# Substitutions in a minibinder against an MgtC-like domain

The target is the MgtC-like C-terminal domain-containing protein from Collibacillus ludicampi.

Target sequence: MRPIAEKINKQPMNQTEIETRYSVRVVCRQIDETRIRALLLHAIGNEQLFLRSLHSEDLHDHSGKMEVIAELFTQGRRDQLVESIVGRASLEEGVSFVSWEVV

Starting binder sequence: MSEEEEFKKEFIELFEDEEEGEEIFELSSEEAEDEEALVVLAFQSYRKANNIAPSIFDVVLNTIISYRPAGMAPFEIGLIAVEVVKKIKSQ

Folding the sequences together gives this model.
């Protein structure tokens, strides 16, 4: 049996709670990409959310816009927390679309 | 040595028990789907495993955020974050 399992099991996150996965999507101007990624990373790091992936991609429609997608997970449902993060992102200058969903 | 392997080596050195560091890194790598997520998740797991207050995690994230505009690779940022954590621990 691995010795670190005991230390990890002391954390609030445990294996008996159902893992919930979220996808957060933000559409912003290309010049705002770094700022939006930083906002999401900071918000995720300050909460009981764990980052699974963070992707950025130009929309390839000559709009000068891009899509930032964060895949998150947590123990149990944290819908209001995710909504608050998305709502905060929606107020940022240059953001034209936000959404989240349970995946 | 790849950047990921270099980061892994330095990250593991944060742990008194290298086997613990290796297991945490492996679990983080299995869960994360990209390099940036791996760095973030590894430090979140480090903080939780050691009962470290969220404030040290914020330092790590601020390090990552501060160097992102310079175009550094995620594991290069991760190595800088390791050095920040080591400095904090030595205080």
């Amino acid at each position: 049996m691995r010795p670190i399992a005991e230390k990890i099991n002391k954390q609030p996150m445990n294996q008996t709670e159902i893992e919930t996965r979220y996808s957060v999507r933000v559409v912003c101007r290309q010049i705002d990409e770094t700022r939006i990624r930083a906002l999401l990373l900071h918000a995720i790091g300050n909460e009981q959310l764990f980052l699974r992936s963070l992707h950025s991609e130009d929309l390839h429609d000559h709009s000068g816009k891009m899509e930032v997608i964060a895949e998150l997970f947590t123990q149990g449902r944290r819908d209001q927390l995710v909504e608050s993060i998305v709502g905060r992102a929606s107020l940022e200058e240059g953001v034209s679309f936000v959404s989240w969903e349970v995946v | 040595m790849s950047e990921e392997e270099e980061f892994k080596k330095e990250f593991i050195e944060l742990f008194e028990d290298e086997e613990e560091g290796e297991e945490i890194f492996e679990l983080s790598s299995e869960e994360a789907e990209d390099e940036e997520a791996l760095v973030v998740l590894a430090f979140q797991s480090y903080r939780k495993a050691n009962n470290i207050a969220p404030s040290i995690f914020d330092v790590v994230l601020n390090t990552i955020i501060s160097y992102r505009p310079a175009g550094m690779a995620p594991f290069e940022i991760g190595l800088i974050a390791v050095e920040v954590v080591k400095k904090i621990k030595s205080q």

Every structure and binding outcome here comes from computation, not from measurement.

## Round 1: D34E

What happens when D34, in a binder loop, lengthens to glutamate?

Prediction: The design ranks far worse than the start. Binder D34 rests against target S53 and hydrogen-bonds to the backbone of L54, whereas the variant has no reliable binding position. The charge is unchanged, so the shorter reach of aspartate probably matters.

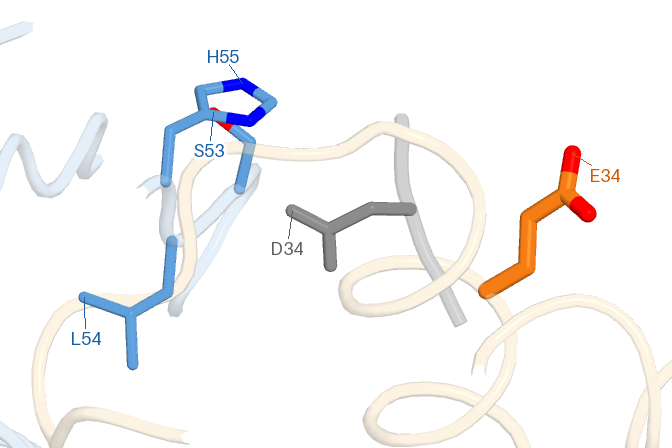
D34E is overlaid on the earlier pose, with the old side chain gray, the new one orange, and target S53, L54 and H55 blue. Dashes in these pictures mark polar contacts in a single prediction; some don't hold up in repeat predictions, and the text doesn't count them.

## Round 2: I24G/E31F/A32G

How does the binder fare with glycine and phenylalanine in helix 2 and another glycine in the following loop?

Prediction: Predicted affinity decreases sharply, and the starting design stays. Binder E31 forms salt bridges with target R21 and R52, while I24 and A32 make little contact. The variant cannot be placed with confidence. Added bulk or a backbone loosened by glycine could be responsible.

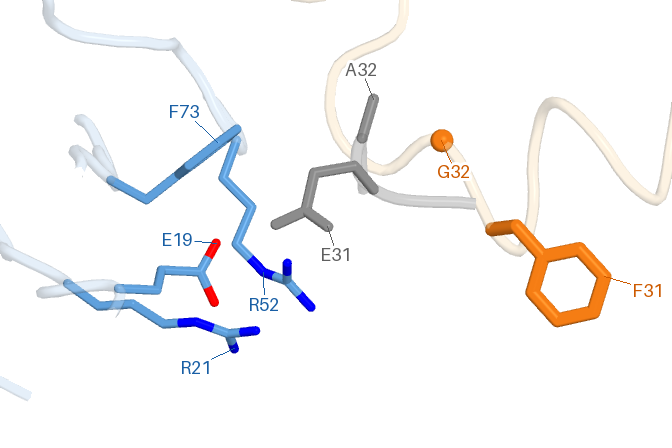
E31F and A32G are overlaid on the earlier pose near target E19, R21, R52 and F73.

## Round 3: N62D

What follows from turning an amide in binder helix 4 into an acid?

Prediction: The design ranks far better and becomes the best design so far. Binder N62 only grazes target H42, but D62 hydrogen-bonds to it, plausibly because a carboxylate is a stronger acceptor than an amide.

Elsewhere, binder Q44 and R47 gain hydrogen bonds to the target backbone at L51 and G45, respectively, and binder R68 gains a salt bridge with target E33. Binder E31 loses its backbone hydrogen bond to target R52. The benefit may therefore include a wider adjustment of the interface.

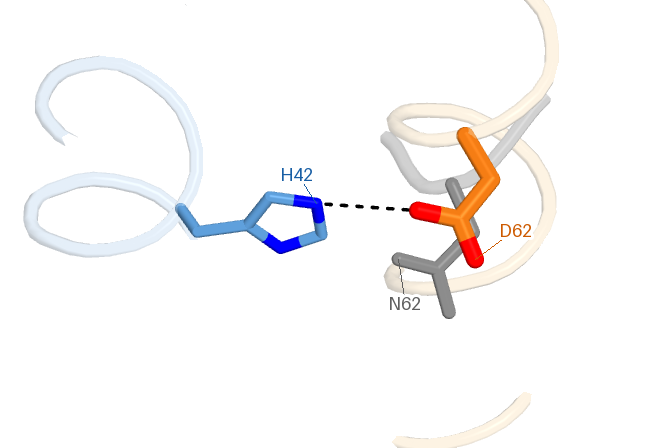
N62D is shown beside target H42.

## Round 4: L41N/K48I/L61F

With D62 in place, what do asparagine and isoleucine in helix 3 and phenylalanine in helix 4 do?

Prediction: The combination is predicted to be very damaging and is dropped. Binder L41 lies against target F50 and F73, binder K48 brushes F50, and binder L61 touches target H42. No dependable complex emerges for the variant. A polar amide may suit the aromatic patch poorly, though its effect is not isolated.

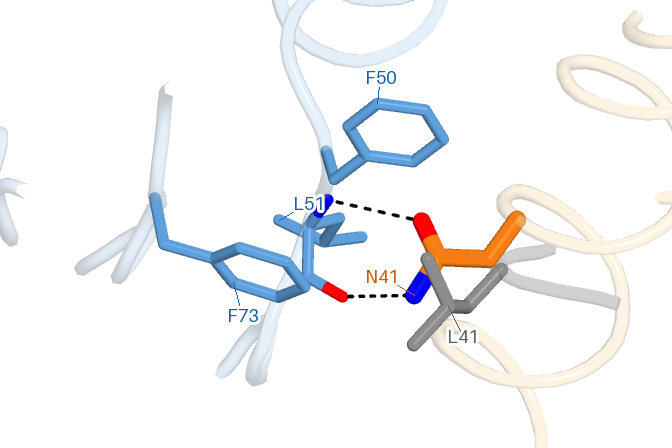
L41N appears with target F50, L51 and F73.

## Round 5: E33I/E36M

What if glutamates in the binder's loop and helix 3 become hydrophobic?

Prediction: This pair ranks far worse than the best design so far. Binder E33 holds target R52 through a salt bridge and a hydrogen bond between their backbones, and binder E36 pairs with target R37. Neither replacement can complement an arginine's charge, which may explain why the variant's placement is uncertain.

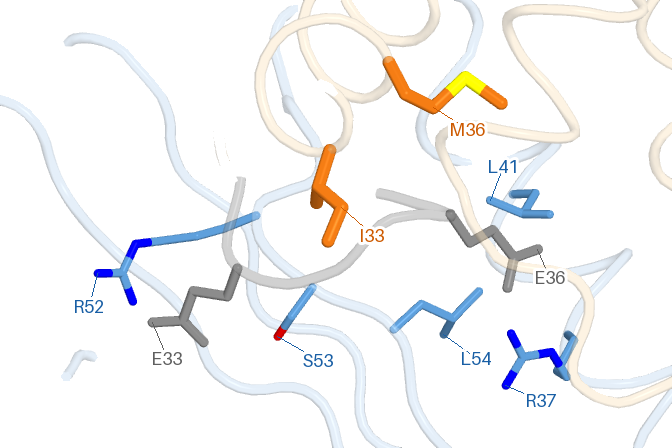
E33I and E36M are superimposed on the earlier pose beside target R37, L41 and R52 to L54.

## Round 6: E31V/F57Q

How do valine in helix 2 and glutamine in helix 4 compare with the residues they replace?

Prediction: Predicted affinity decreases, so neither is kept. Binder V31 still touches target F73 and gains packing and a backbone hydrogen bond with R52, but the salt bridges to target R21 and R52 disappear. Binder Q57 covers target G45 as F57 does. Binder R47 loses its hydrogen bond to G45, while binder L61 gains contact with target L41. The lost polar contacts may outweigh the gains.

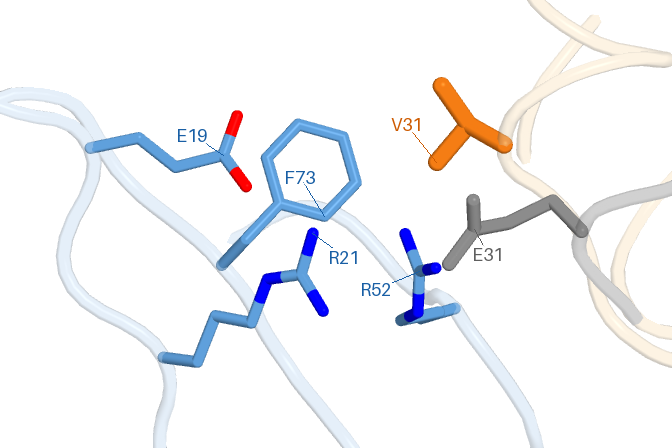
E31V is shown among target E19, R21, R52 and F73.

## Round 7: A37R/R47H/F57W

What comes of arginine and histidine in helix 3, together with tryptophan in helix 4?

Prediction: The design ranks far worse and is set aside. Binder A37 sits against target L51 and S53, while binder R47 and F57 both meet target G45. The variant has no convincing docked arrangement. Arginine may be too large for the alanine's space, although either other substitution could contribute.

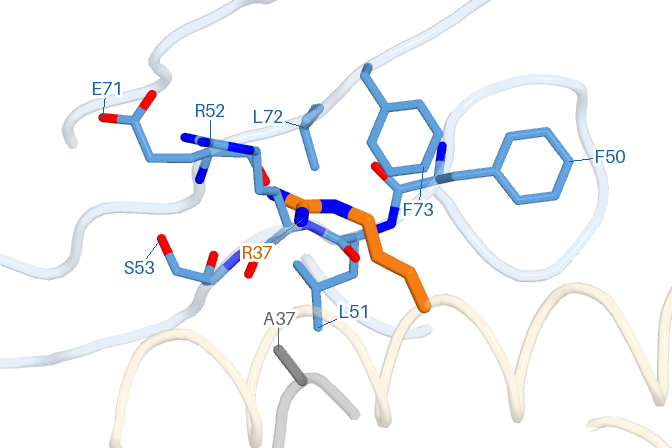
A37R is overlaid on the earlier pose near target F50 to S53 and E71 to F73.

## Round 8: A32N/L41M

Does it matter if a loop alanine becomes asparagine and a helix 3 leucine becomes methionine?

Prediction: Predicted affinity decreases greatly, and the pair is discarded. Binder A32 only skims target R52, while binder L41 nestles against target F50 and F73. The variant's contacts cannot be trusted. Methionine is still hydrophobic, so leucine's shape, the small loop residue, or both may be important.

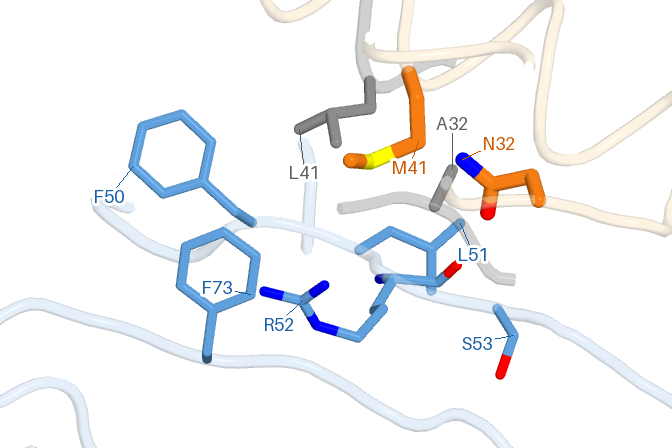
L41M and A32N appear with target F50 to S53 and F73.

## Round 9: V40T/D62L

What if helix 3 gains a hydroxyl while helix 4 trades an acid for leucine?

Prediction: These substitutions are predicted to be highly damaging and are not retained. Binder V40 makes hydrophobic contact with target L51, and binder D62 bonds to target H42. The variant has no reliable placement. Leucine cannot make that side-chain hydrogen bond, which fits round 3, but threonine's polarity may also cost something.

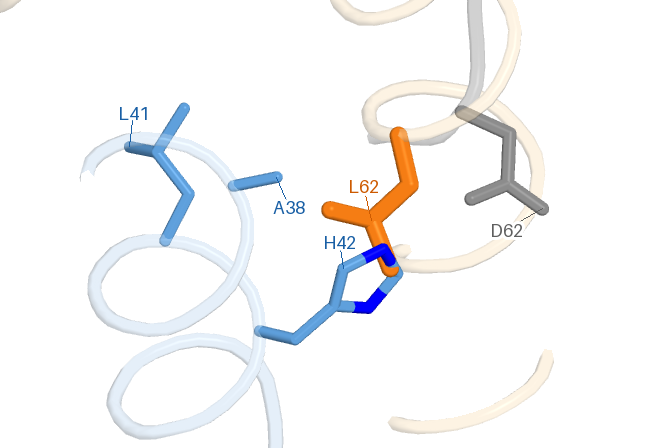
D62L is superimposed on the earlier pose beside target A38, L41 and H42.

## Round 10: K48P/D58A

How does the binder respond to proline in helix 3 and alanine in helix 4?

Prediction: It ranks far worse than the best design so far. Binder K48 has only marginal contact with target F50, as does binder D58 with target H42 and N46. Those contacts do not explain why the modelled complex becomes unreliable. Proline, which lacks a backbone amide hydrogen, may disrupt the helix.

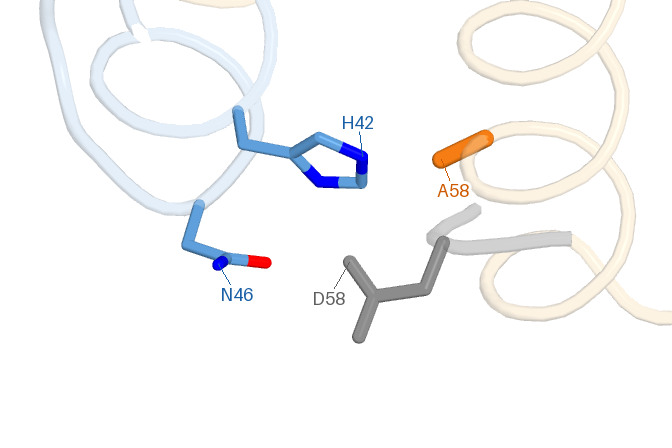
D58A is overlaid on the earlier pose near target H42 and N46.

## Round 11: A37V/V40P/R47L

What is the effect of placing valine, proline and leucine along helix 3?

Prediction: A large decrease in predicted affinity rules this set out. Binder A37 and V40 both lie against target L51, and binder R47 bonds to the backbone of target G45. Where the variant sits is unclear. Crowding at 37, a kink at 40 and the loss of a donor at 47 are all plausible causes.

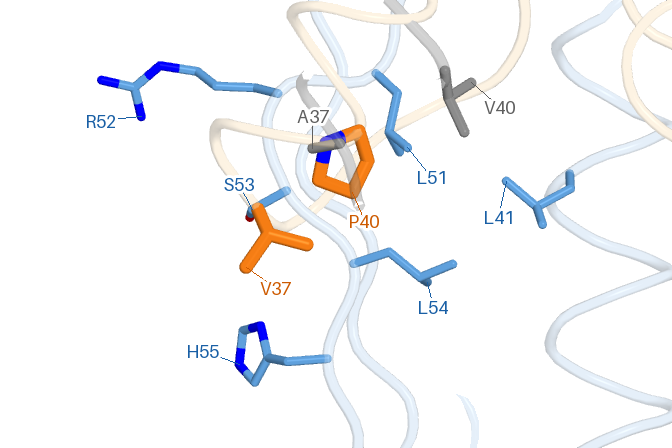
A37V and V40P are drawn on the earlier pose with target L41 and L51 to H55.

## Round 12: A32E

What does glutamate alone do at this binder loop position?

Prediction: The design ranks far worse, and alanine stays. Binder A32 hardly meets target R52, yet replacing it leaves no credible complex. The old contact does not account for this. The loop may need a small residue, or may not accept another acid beside binder E31, E33 and D34.

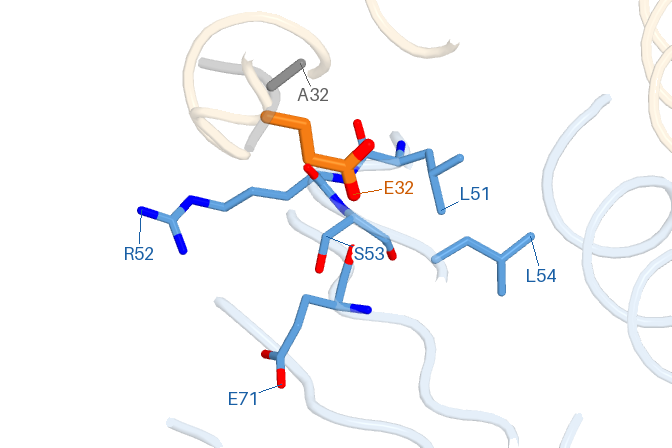
A32E is overlaid on the earlier pose beside target L51 to L54 and E71.

## Round 13: E36V

How does swapping a helix 3 glutamate for valine turn out?

Prediction: Valine is predicted to be severely damaging and is rejected. Binder E36 forms a salt bridge with target R37, and the variant cannot be docked reliably. Together with round 5, this suggests that the charge pair matters, although valine also favors helices less than glutamate does.

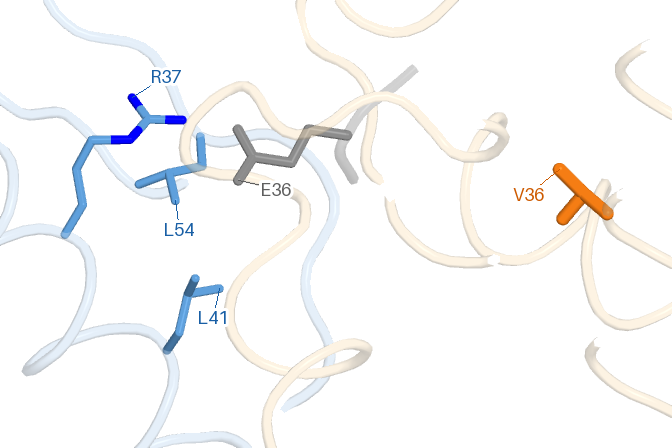
E36V is drawn on the earlier pose with target R37, L41 and L54.

## Round 14: S45F/R68H

What happens with phenylalanine in helix 3 and histidine in helix 4?

Prediction: Predicted affinity increases, and both join N62D in the best design so far. Binder S45 has no consistent target contact, whereas F45 reaches target I8, F50 and F73. Binder H68 gives up arginine's salt bridge with target E33, but replaces a like-charge encounter with target R37 with a hydrogen bond.

Binder E31 also regains its backbone bond to target R52, and binder P69 meets target T34. Fuller hydrophobic coverage and reduced repulsion could each help.

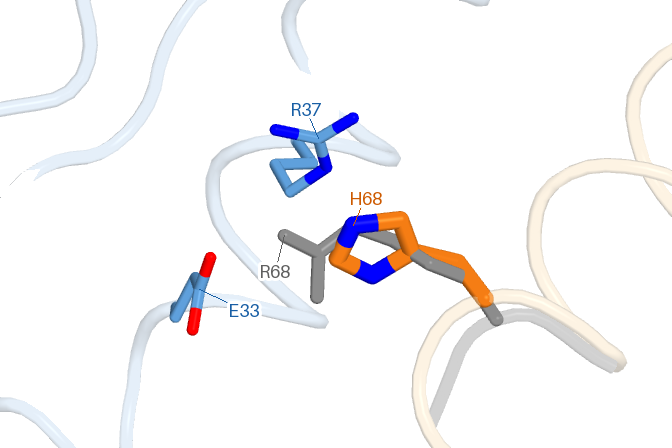
R68H is shown with target E33 and R37.

## Round 15: L27Y/E31K/P69A

Where do a tyrosine and a charge reversal in helix 2, plus alanine in helix 4, leave the design?

Prediction: The set is predicted to be advantageous and is carried forward. Binder L27 scarcely reaches target I8, while the larger Y27 lies against I4 and I8. Binder K31 gives up the salt bridge with target R52 and forms one with target E19, previously a like-charged neighbor. It keeps the backbone bond to R52 and the contact with target F73.

Binder A69 largely loses proline's contact with target T34, and binder D58 settles against target H42. The new packing and charge pairing are likely contributors, but neither is tested alone.

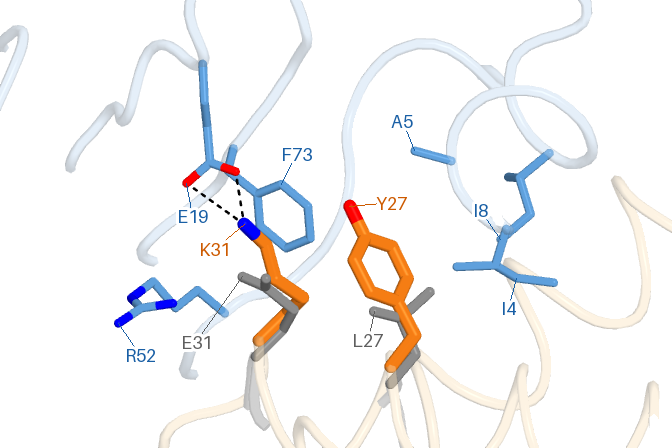
E31K and L27Y appear with target I4, A5, I8, E19, R52 and F73.

## Round 16: L41N/K48R/L61F

How does this updated binder take asparagine and arginine in helix 3 and phenylalanine in helix 4?

Prediction: It ranks far worse, so the round 15 design stands. Binder N41 exchanges leucine's packing against target F50 and F73 for a hydrogen bond to the backbone of target L51. Binder R48 lacks lysine's salt bridge with target E47 and bonds to the target backbone at E47 instead of I8. Binder F61 loses leucine's contact with target H42 and finds no lasting replacement.

Binder K31 and Q44 also lose hydrogen bonds, although binder Y27 gains contact with target A5. The damage seems spread across the interface.

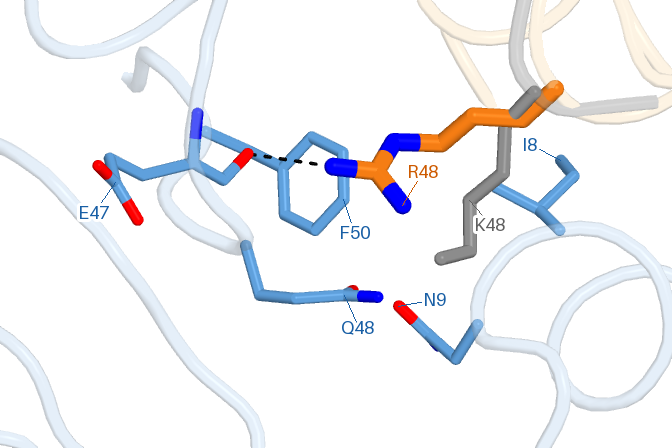
K48R is shown among target I8, N9, E47, Q48 and F50.

## Round 17: L41N/F57L/L61F

What if L41N and L61F come instead with leucine at position 57 in helix 4?

Prediction: The design ranks worse and is not adopted. Binder N41 again trades the aromatic contacts for a bond to the backbone of target L51. Binder L57 stays against target G45, and binder F61 now touches target L41 and G45 as well as H42.

Binder K48 gains a backbone bond to target K10, and binder E33 no longer sits close to the like-charged target E71. However, binder K31 loses its bond to target R52, and binder A37 leaves target S53. Retaining K48 and seating F61 may explain the smaller setback than in round 16.

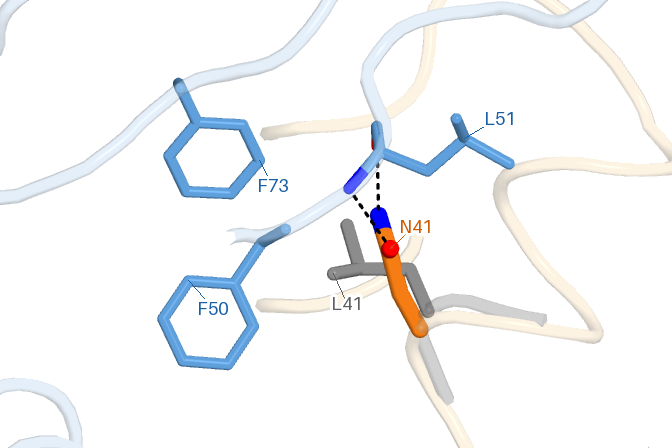
L41N is drawn beside target F50, L51 and F73.

## The resulting design

The overall best is the round 15 design, L27Y/E31K/S45F/N62D/R68H/P69A. It ranks far better than the start, and its interface is predicted with confidence.

Final binder sequence: MSEEEEFKKEFIELFEDEEEGEEIFEYSSEKAEDEEALVVLAFQFYRKANNIAPSIFDVVLDTIISYHAAGMAPFEIGLIAVEVVKKIKSQ

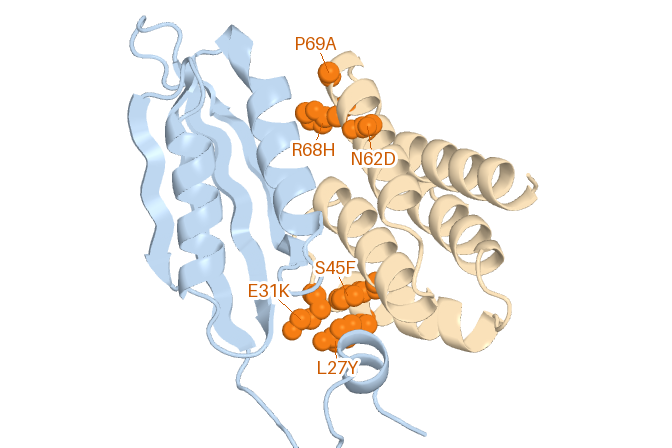
The whole final complex shows the target in pale blue and the binder in pale orange, with side chains that differ from the start as orange spheres.

## What this target wants from a binder

The predictions favor hydrophobic cover for target F50, F73, I4 and I8, supplied by binder L41, F45 and Y27. Compact binder A37 and V40 fit against target L51, while binder Q44 and R47 hydrogen-bond to the target backbone. On helix 4, nonpolar F57, L61 and I65 line the target helix from A38 to G45.

Single substitutions give the clearest guidance. They favor aspartate at binder position 62 for target H42, aspartate at 34 for the backbone of target L54, glutamate at 36 for target R37, and alanine at 32. Combined substitutions support, less directly, glutamate at 33 for target R52, lysine at 31 for target E19, and histidine at 68 for target R37.

The predictions disfavor lengthening binder D34, replacing E36 with a hydrophobic residue, or placing glutamate at 32. They also disfavor combinations that put proline in helix 3, enlarge binder A37 or replace binder L41, although none of those changes is assessed alone.